Client: My target is a venom toxin from Iurida scorpions: MKYFIVLCLVSVTLAEEKSACQLHRERELAKEAIPGRLVPECEEDGSYKAMQCHSGGSRFCQCWGEDGTILTAPSTRLTACKCIREKATAEERGKHMVGVFVPDCEPDGTYLKKQCWPSTGHCWCADKDGNKVTEPTRSGVQCE

My starting binder is an antibody Fv: VH: QVQLVQSGAEVKKPGSSVKVSCKASGGKMIELITSWVRQAPGQGLEWMGGISVILDLTNYAQKFQGRVTITADESSAYMELSSLRSEDTAVYYCATMETFTGSLALQYWGQGTLVTVSS VL: DIQMTQSPSTLSASVGDRVTITCRASQNIDDDLAWYQQKPGKAPNLLIYKGDDLQTGVPSRFSGSGSGTEFTLTISSLQPDDLATYYCQQYYRPLTFGQGTKVEVK

How does it sit?

Consultant: All structures and binding outcomes here are computed, with no experiment behind them. H: and L: mark the heavy and light chains, each numbered sequentially; unprefixed residues belong to the target.

The Fv sits mostly on loops. Its heavy chain covers Ile34 to Arg37, His54, Phe60 and part of the stretch from Ile70 to Thr76. Its light chain offers aspartates to Lys31 and backbone hydrogen bonds to Arg37. This is our first reference.

Client: What about valine in place of H:Ile33, phenylalanine in place of H:Thr99 and leucine in place of H:Phe100?

Consultant: H:Ile33 touches Pro35 and Gly36, and H:Thr99 touches Pro74. H:Phe100 covers Ile70, Thr72 and Ala73, its backbone bonding to Gln62. The mutant is predicted to bind more weakly. It has no reliable placement, so the cause is unclear.

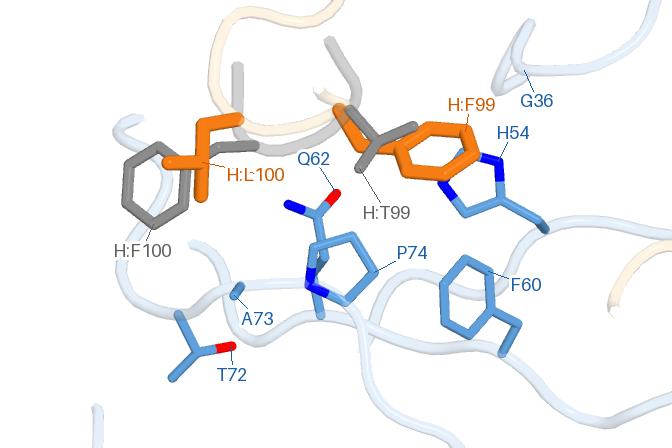
H:Leu100 and H:Phe99 near Phe60, Ala73 and Pro74, with old side chains gray, new ones orange and target residues blue. Dashes in these pictures mark polar contacts in a single prediction; only those that persist from model to model count as bonds in the text.

Client: And leucine in place of H:Ile54, with threonine in place of H:Leu55?

Consultant: H:Ile54 rests on Phe60 and Thr76, H:Leu55 on His54. Predicted binding is about unchanged, and the reference stays. Leucine keeps both partners, while threonine reaches His54, Ser55 and Phe60. Losing the Gln62 bond may offset the added packing.

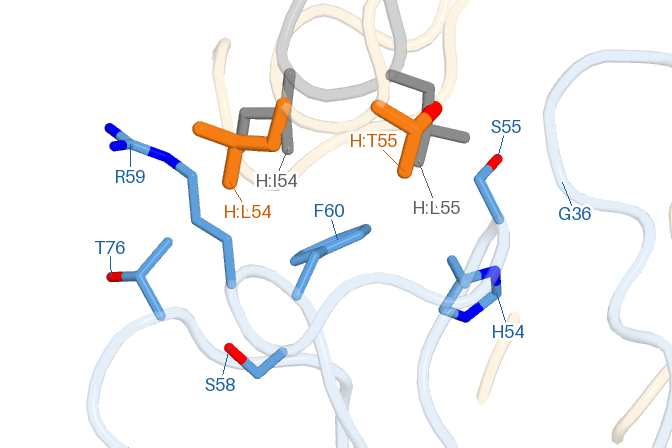
H:Leu54 and H:Thr55 with His54, Ser55, Phe60 and Thr76.

Client: Leucine in place of H:Ser52 and methionine in place of H:Thr99?

Consultant: H:Ser52 only grazes Pro35; H:Thr99 meets Pro74. This mutant is predicted to bind more tightly and becomes the reference. Both new side chains reach Phe60, and methionine keeps Pro74. The Gln62 bond goes, but the H:Ile54 backbone bonds to Arg59 and L:Arg93 pairs with Glu32. Burying the Phe60 ring among nonpolar groups probably helps.

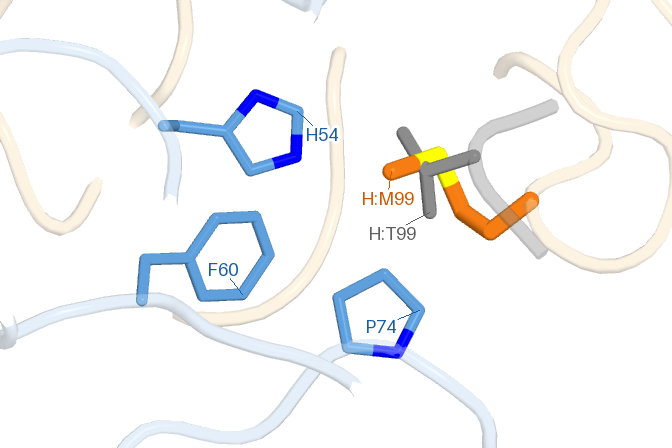
Methionine in place of H:Thr99, with His54, Phe60 and Pro74.

Client: What of tryptophan in place of both H:Leu52 and L:Asp32?

Consultant: H:Leu52 lies against Phe60, and L:Asp32 forms salt bridges with Lys31 and Arg37. Predicted binding is far weaker, with no dependable pose. Crowding near Phe60 or the lost charge could be responsible.

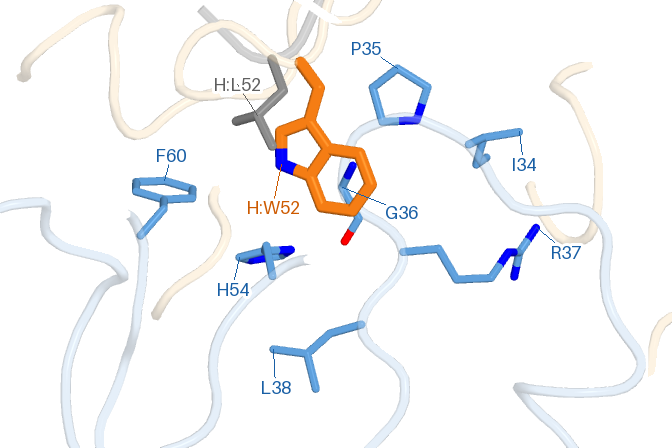
Tryptophan in place of H:Leu52, overlaid on the reference pose near Pro35, His54 and Phe60.

Client: Arginine in place of H:Phe100 and aspartate in place of H:Leu104?

Consultant: H:Phe100 now touches Thr72 and Ala73; H:Leu104 nestles against Ile34, Gly36 and Arg37. The mutant is predicted to bind far more weakly and cannot be placed reliably. Stripping water from two new charges may cost too much, even with Arg37 nearby.

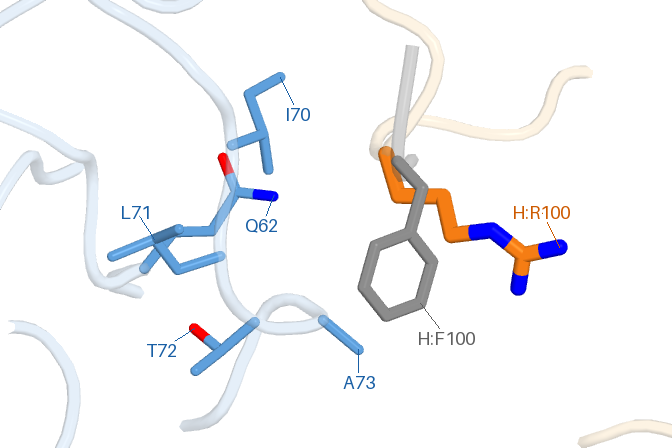
Arginine in place of H:Phe100, with Ile70, Thr72 and Ala73.

Client: How about serine in place of H:Leu55, leucine in place of L:Tyr91 and isoleucine in place of L:Pro94?

Consultant: H:Leu55 contacts His54, the L:Tyr91 backbone bonds to Arg37, and L:Pro94 meets Glu32. Much weaker binding is predicted, and the pose is uncertain. Replacing tyrosine and a rigid proline might reshape the light-chain loop holding Arg37.

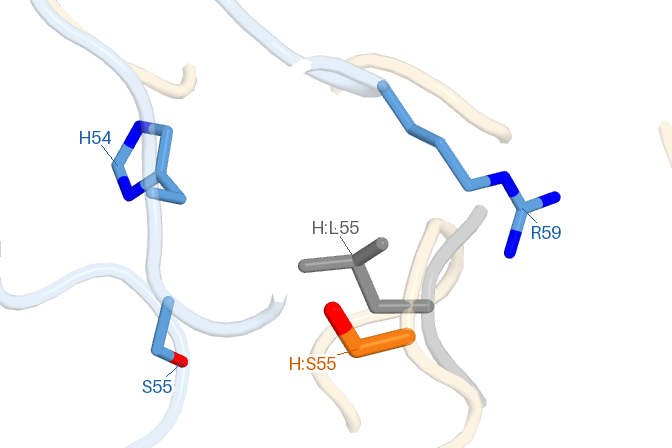
Serine in place of H:Leu55, overlaid on the reference pose near His54, Ser55 and Arg59.

Client: Leucine in place of H:Ile54, phenylalanine in place of H:Gly102 and isoleucine in place of H:Leu104?

Consultant: H:Ile54 touches Arg59, Phe60 and Thr76, H:Gly102 brushes Ile70, and H:Leu104 meets Ile34, Gly36 and Arg37. This one is predicted to bind far more weakly, without a trustworthy pose. H:Leu54 is tolerated in the earlier pairing, so suspicion falls on the ring replacing glycine or the altered branching at H:104.

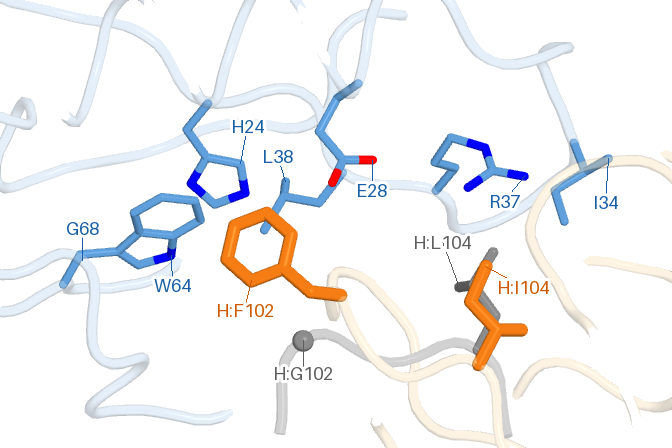
H:Phe102 and H:Ile104 with Ile34, Arg37 and Trp64.

Client: And serine in place of H:Leu57, with threonine in place of H:Phe100?

Consultant: H:Leu57 leans on Pro35, H:Phe100 on Thr72 and Ala73. The pair is predicted to bind more tightly, giving a new reference. Serine only skims Pro35, threonine keeps Ala73, and L:Arg93 leaves Glu32, but the H:Met99 backbone gains a hydrogen bond to Gln62. Smaller side chains may let that backbone settle closer.

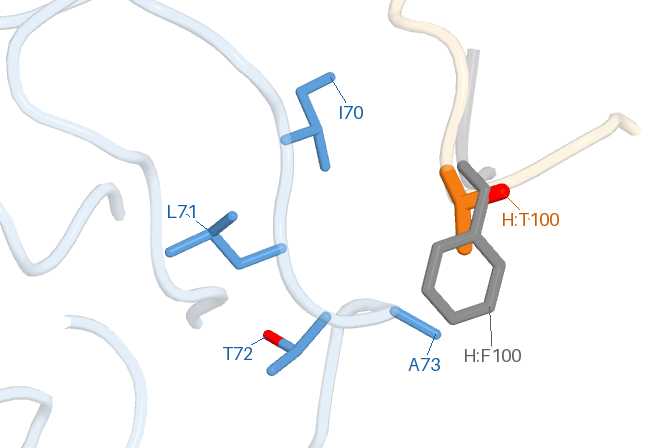
Threonine in place of H:Phe100, with Ile70, Thr72 and Ala73.

Client: Methionine in place of H:Ile54 and phenylalanine in place of L:Tyr92?

Consultant: H:Ile54 bonds to Arg59 and touches Phe60 and Thr76; L:Tyr92 contacts Lys31 and Arg37. The prediction is weaker binding. Phenylalanine preserves its contacts, but methionine loses Arg59, and H:Met99 slips off Phe60, suggesting a poorer fit around that ring.

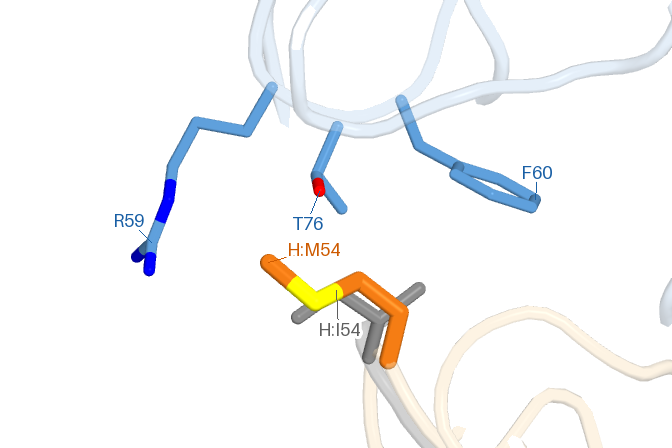
Methionine in place of H:Ile54, with Arg59, Phe60 and Thr76.

Client: What about aspartate in place of H:Glu31, histidine in place of H:Ile54 and leucine in place of L:Pro94?

Consultant: H:Glu31 touches Phe60 and hydrogen-bonds to Thr76, H:Ile54 spans Arg59, Phe60 and Thr76, and L:Pro94 meets Glu32 and Ile34. The mutant is predicted to bind more weakly. Aspartate scarcely reaches Phe60, histidine trades Arg59 for a backbone bond to Ser58, and leucine keeps only Ile34. Thinner, more polar cover for Phe60 may be the cost.

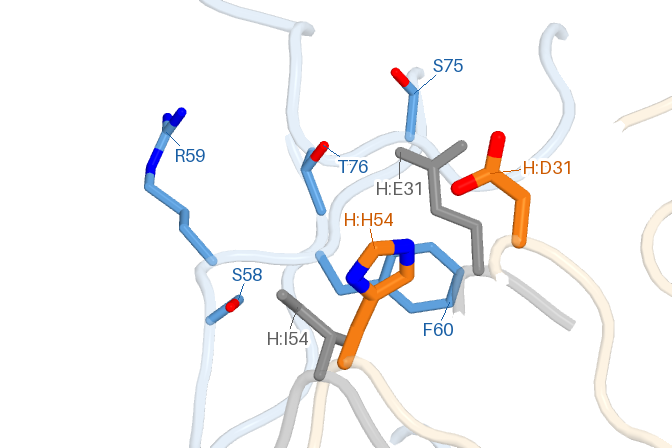
H:His54 and H:Asp31 with Ser58, Arg59, Phe60 and Thr76.

Client: Glutamate in place of H:Ile54 and asparagine in place of H:Thr100?

Consultant: H:Ile54 has those same three partners, and H:Thr100 touches Ala73. Predicted binding weakens, although glutamate forms a salt bridge with Arg59 and asparagine bonds to the Ala73 backbone. H:Glu31 also loses Thr76. The new polar links may not repay the cost of shedding water.

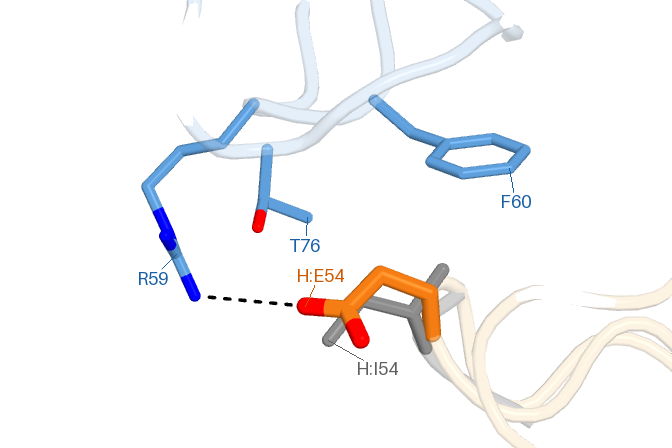
Glutamate in place of H:Ile54, with Arg59, Phe60 and Thr76.

Client: Valine in place of both H:Ile33 and H:Leu55, plus methionine in place of L:Leu95?

Consultant: H:Ile33 covers Pro35 and Gly36, H:Leu55 meets His54, and L:Leu95 hardly reaches Ile34. Predicted to bind more tightly, this mutant becomes the reference. H:Val33 keeps both partners, H:Val55 moves to Ser55, and methionine packs against Ile34. H:Asn59 bonds to Glu32, H:Ser57 meets Pro35 and L:Asp30 pairs with Lys31, while H:Glu31 releases Thr76. A closer fit along Lys31 to Pro35 seems likely, though no single mutation can take the credit.

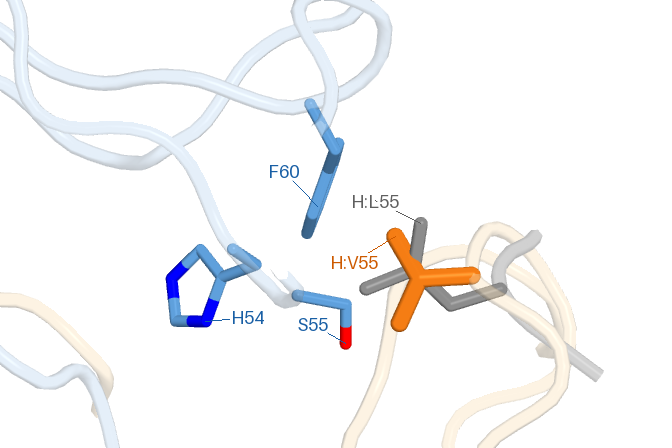
Valine in place of H:Leu55, with His54, Ser55 and Phe60.

Client: Leucine in place of H:Val33, aspartate in place of H:Asn59 and phenylalanine in place of L:Tyr91?

Consultant: H:Val33 touches Pro35 and Gly36, H:Asn59 bonds to Glu32 beside Ile34 and Pro35, and the L:Tyr91 backbone holds Arg37. The mutant is predicted to bind far more weakly. No clear pose emerges, but aspartate could repel Glu32.

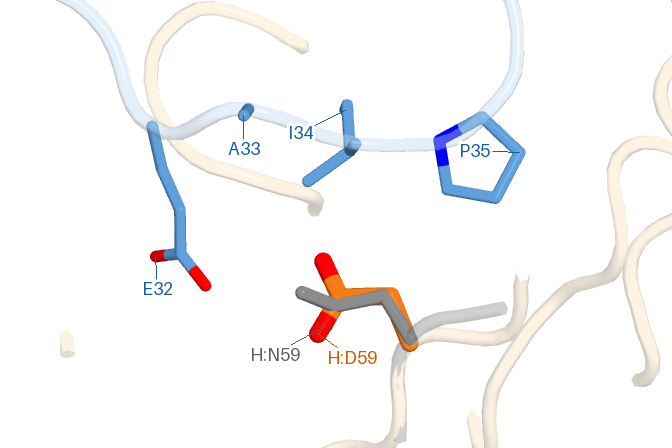
Aspartate in place of H:Asn59, overlaid on the reference pose near Glu32, Ile34 and Pro35.

Client: And tyrosine in place of each of H:Val33, H:Ser57 and H:Asn59?

Consultant: All three touch Pro35, with H:Val33 also on Gly36 and H:Asn59 on Glu32 and Ile34. Far weaker binding is predicted. The tyrosines all reach Pro35, with hydrogen bonds to Glu32 and the Ala33 backbone, yet L:Asp32 loses its Arg37 bridge, L:Met95 leaves Ile34 and H:Val55 leaves Ser55. The rings probably wedge other contacts apart.

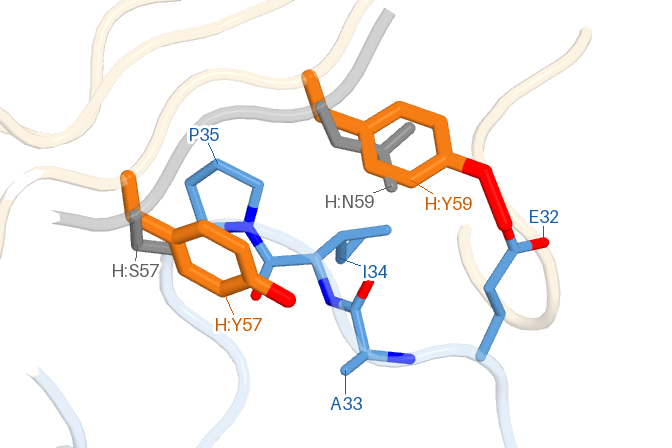
H:Tyr57 and H:Tyr59 with Glu32, Ala33, Ile34 and Pro35.

Client: Asparagine in place of H:Thr100 and valine in place of H:Leu104?

Consultant: H:Thr100 rests on Ala73, H:Leu104 on Ile34, Gly36 and Arg37. This mutant is predicted to bind more weakly. Asparagine bonds to the Ala73 backbone and valine keeps all three partners, but H:Val33 loses Gly36, and H:Asn59 loses Glu32 and Ile34. The grip on that loop may loosen.

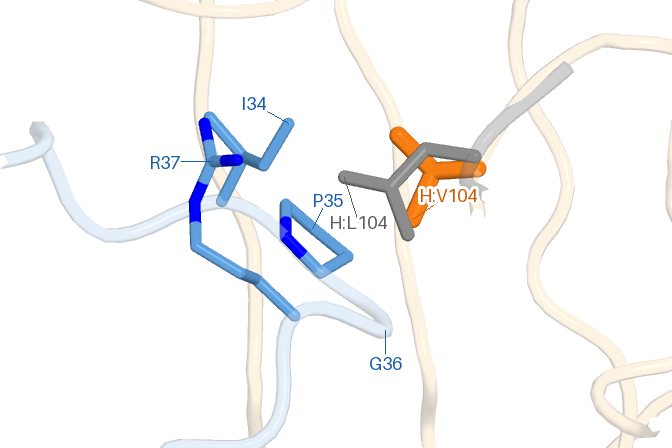
Valine in place of H:Leu104, with Ile34, Gly36 and Arg37.

Client: Which design is best overall?

Consultant: The one carrying H:Val33, H:Leu52, H:Val55, H:Ser57, H:Met99, H:Thr100 and L:Met95. It is predicted to bind far more tightly than the start, with moderate confidence in its interface: VH: QVQLVQSGAEVKKPGSSVKVSCKASGGKMIELVTSWVRQAPGQGLEWMGGILVIVDSTNYAQKFQGRVTITADESSAYMELSSLRSEDTAVYYCATMEMTTGSLALQYWGQGTLVTVSS VL: DIQMTQSPSTLSASVGDRVTITCRASQNIDDDLAWYQQKPGKAPNLLIYKGDDLQTGVPSRFSGSGSGTEFTLTISSLQPDDLATYYCQQYYRPMTFGQGTKVEVK

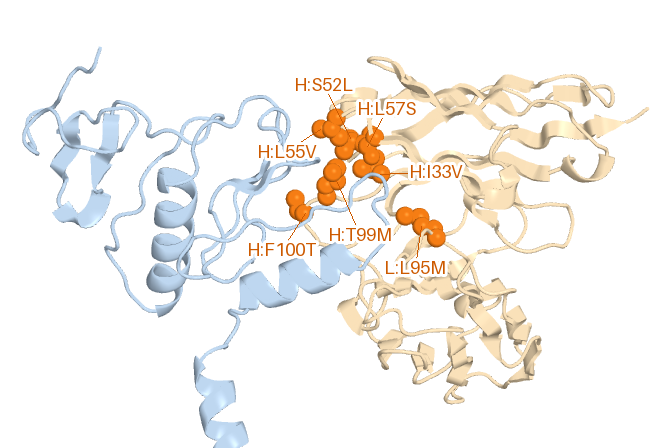
The final complex, with the target pale blue, the binder pale orange and side chains that differ from the start as orange spheres.

Client: What does this target want from a binder?

Consultant: The predictions favor aliphatic side chains on two patches: H:Leu52 and H:Ile54 on Phe60, with H:Met99 nearby on His54 and Pro74, and H:Val33, H:Leu104 and L:Met95 along Ile34 to Arg37. They favor small residues at H:55, H:57 and H:100, neutral H:Asn59 facing Glu32, aspartates at L:30 and L:32 for Lys31 and Arg37, and the backbone bonds from L:Tyr91 and L:Tyr92 to Arg37.

Because the mutations come in groups, each preference is an inference. The predictions argue against large rings crowding Pro35 or placed at H:52 or H:102, polar replacements at H:54, and new charges at H:59, H:100 or H:104.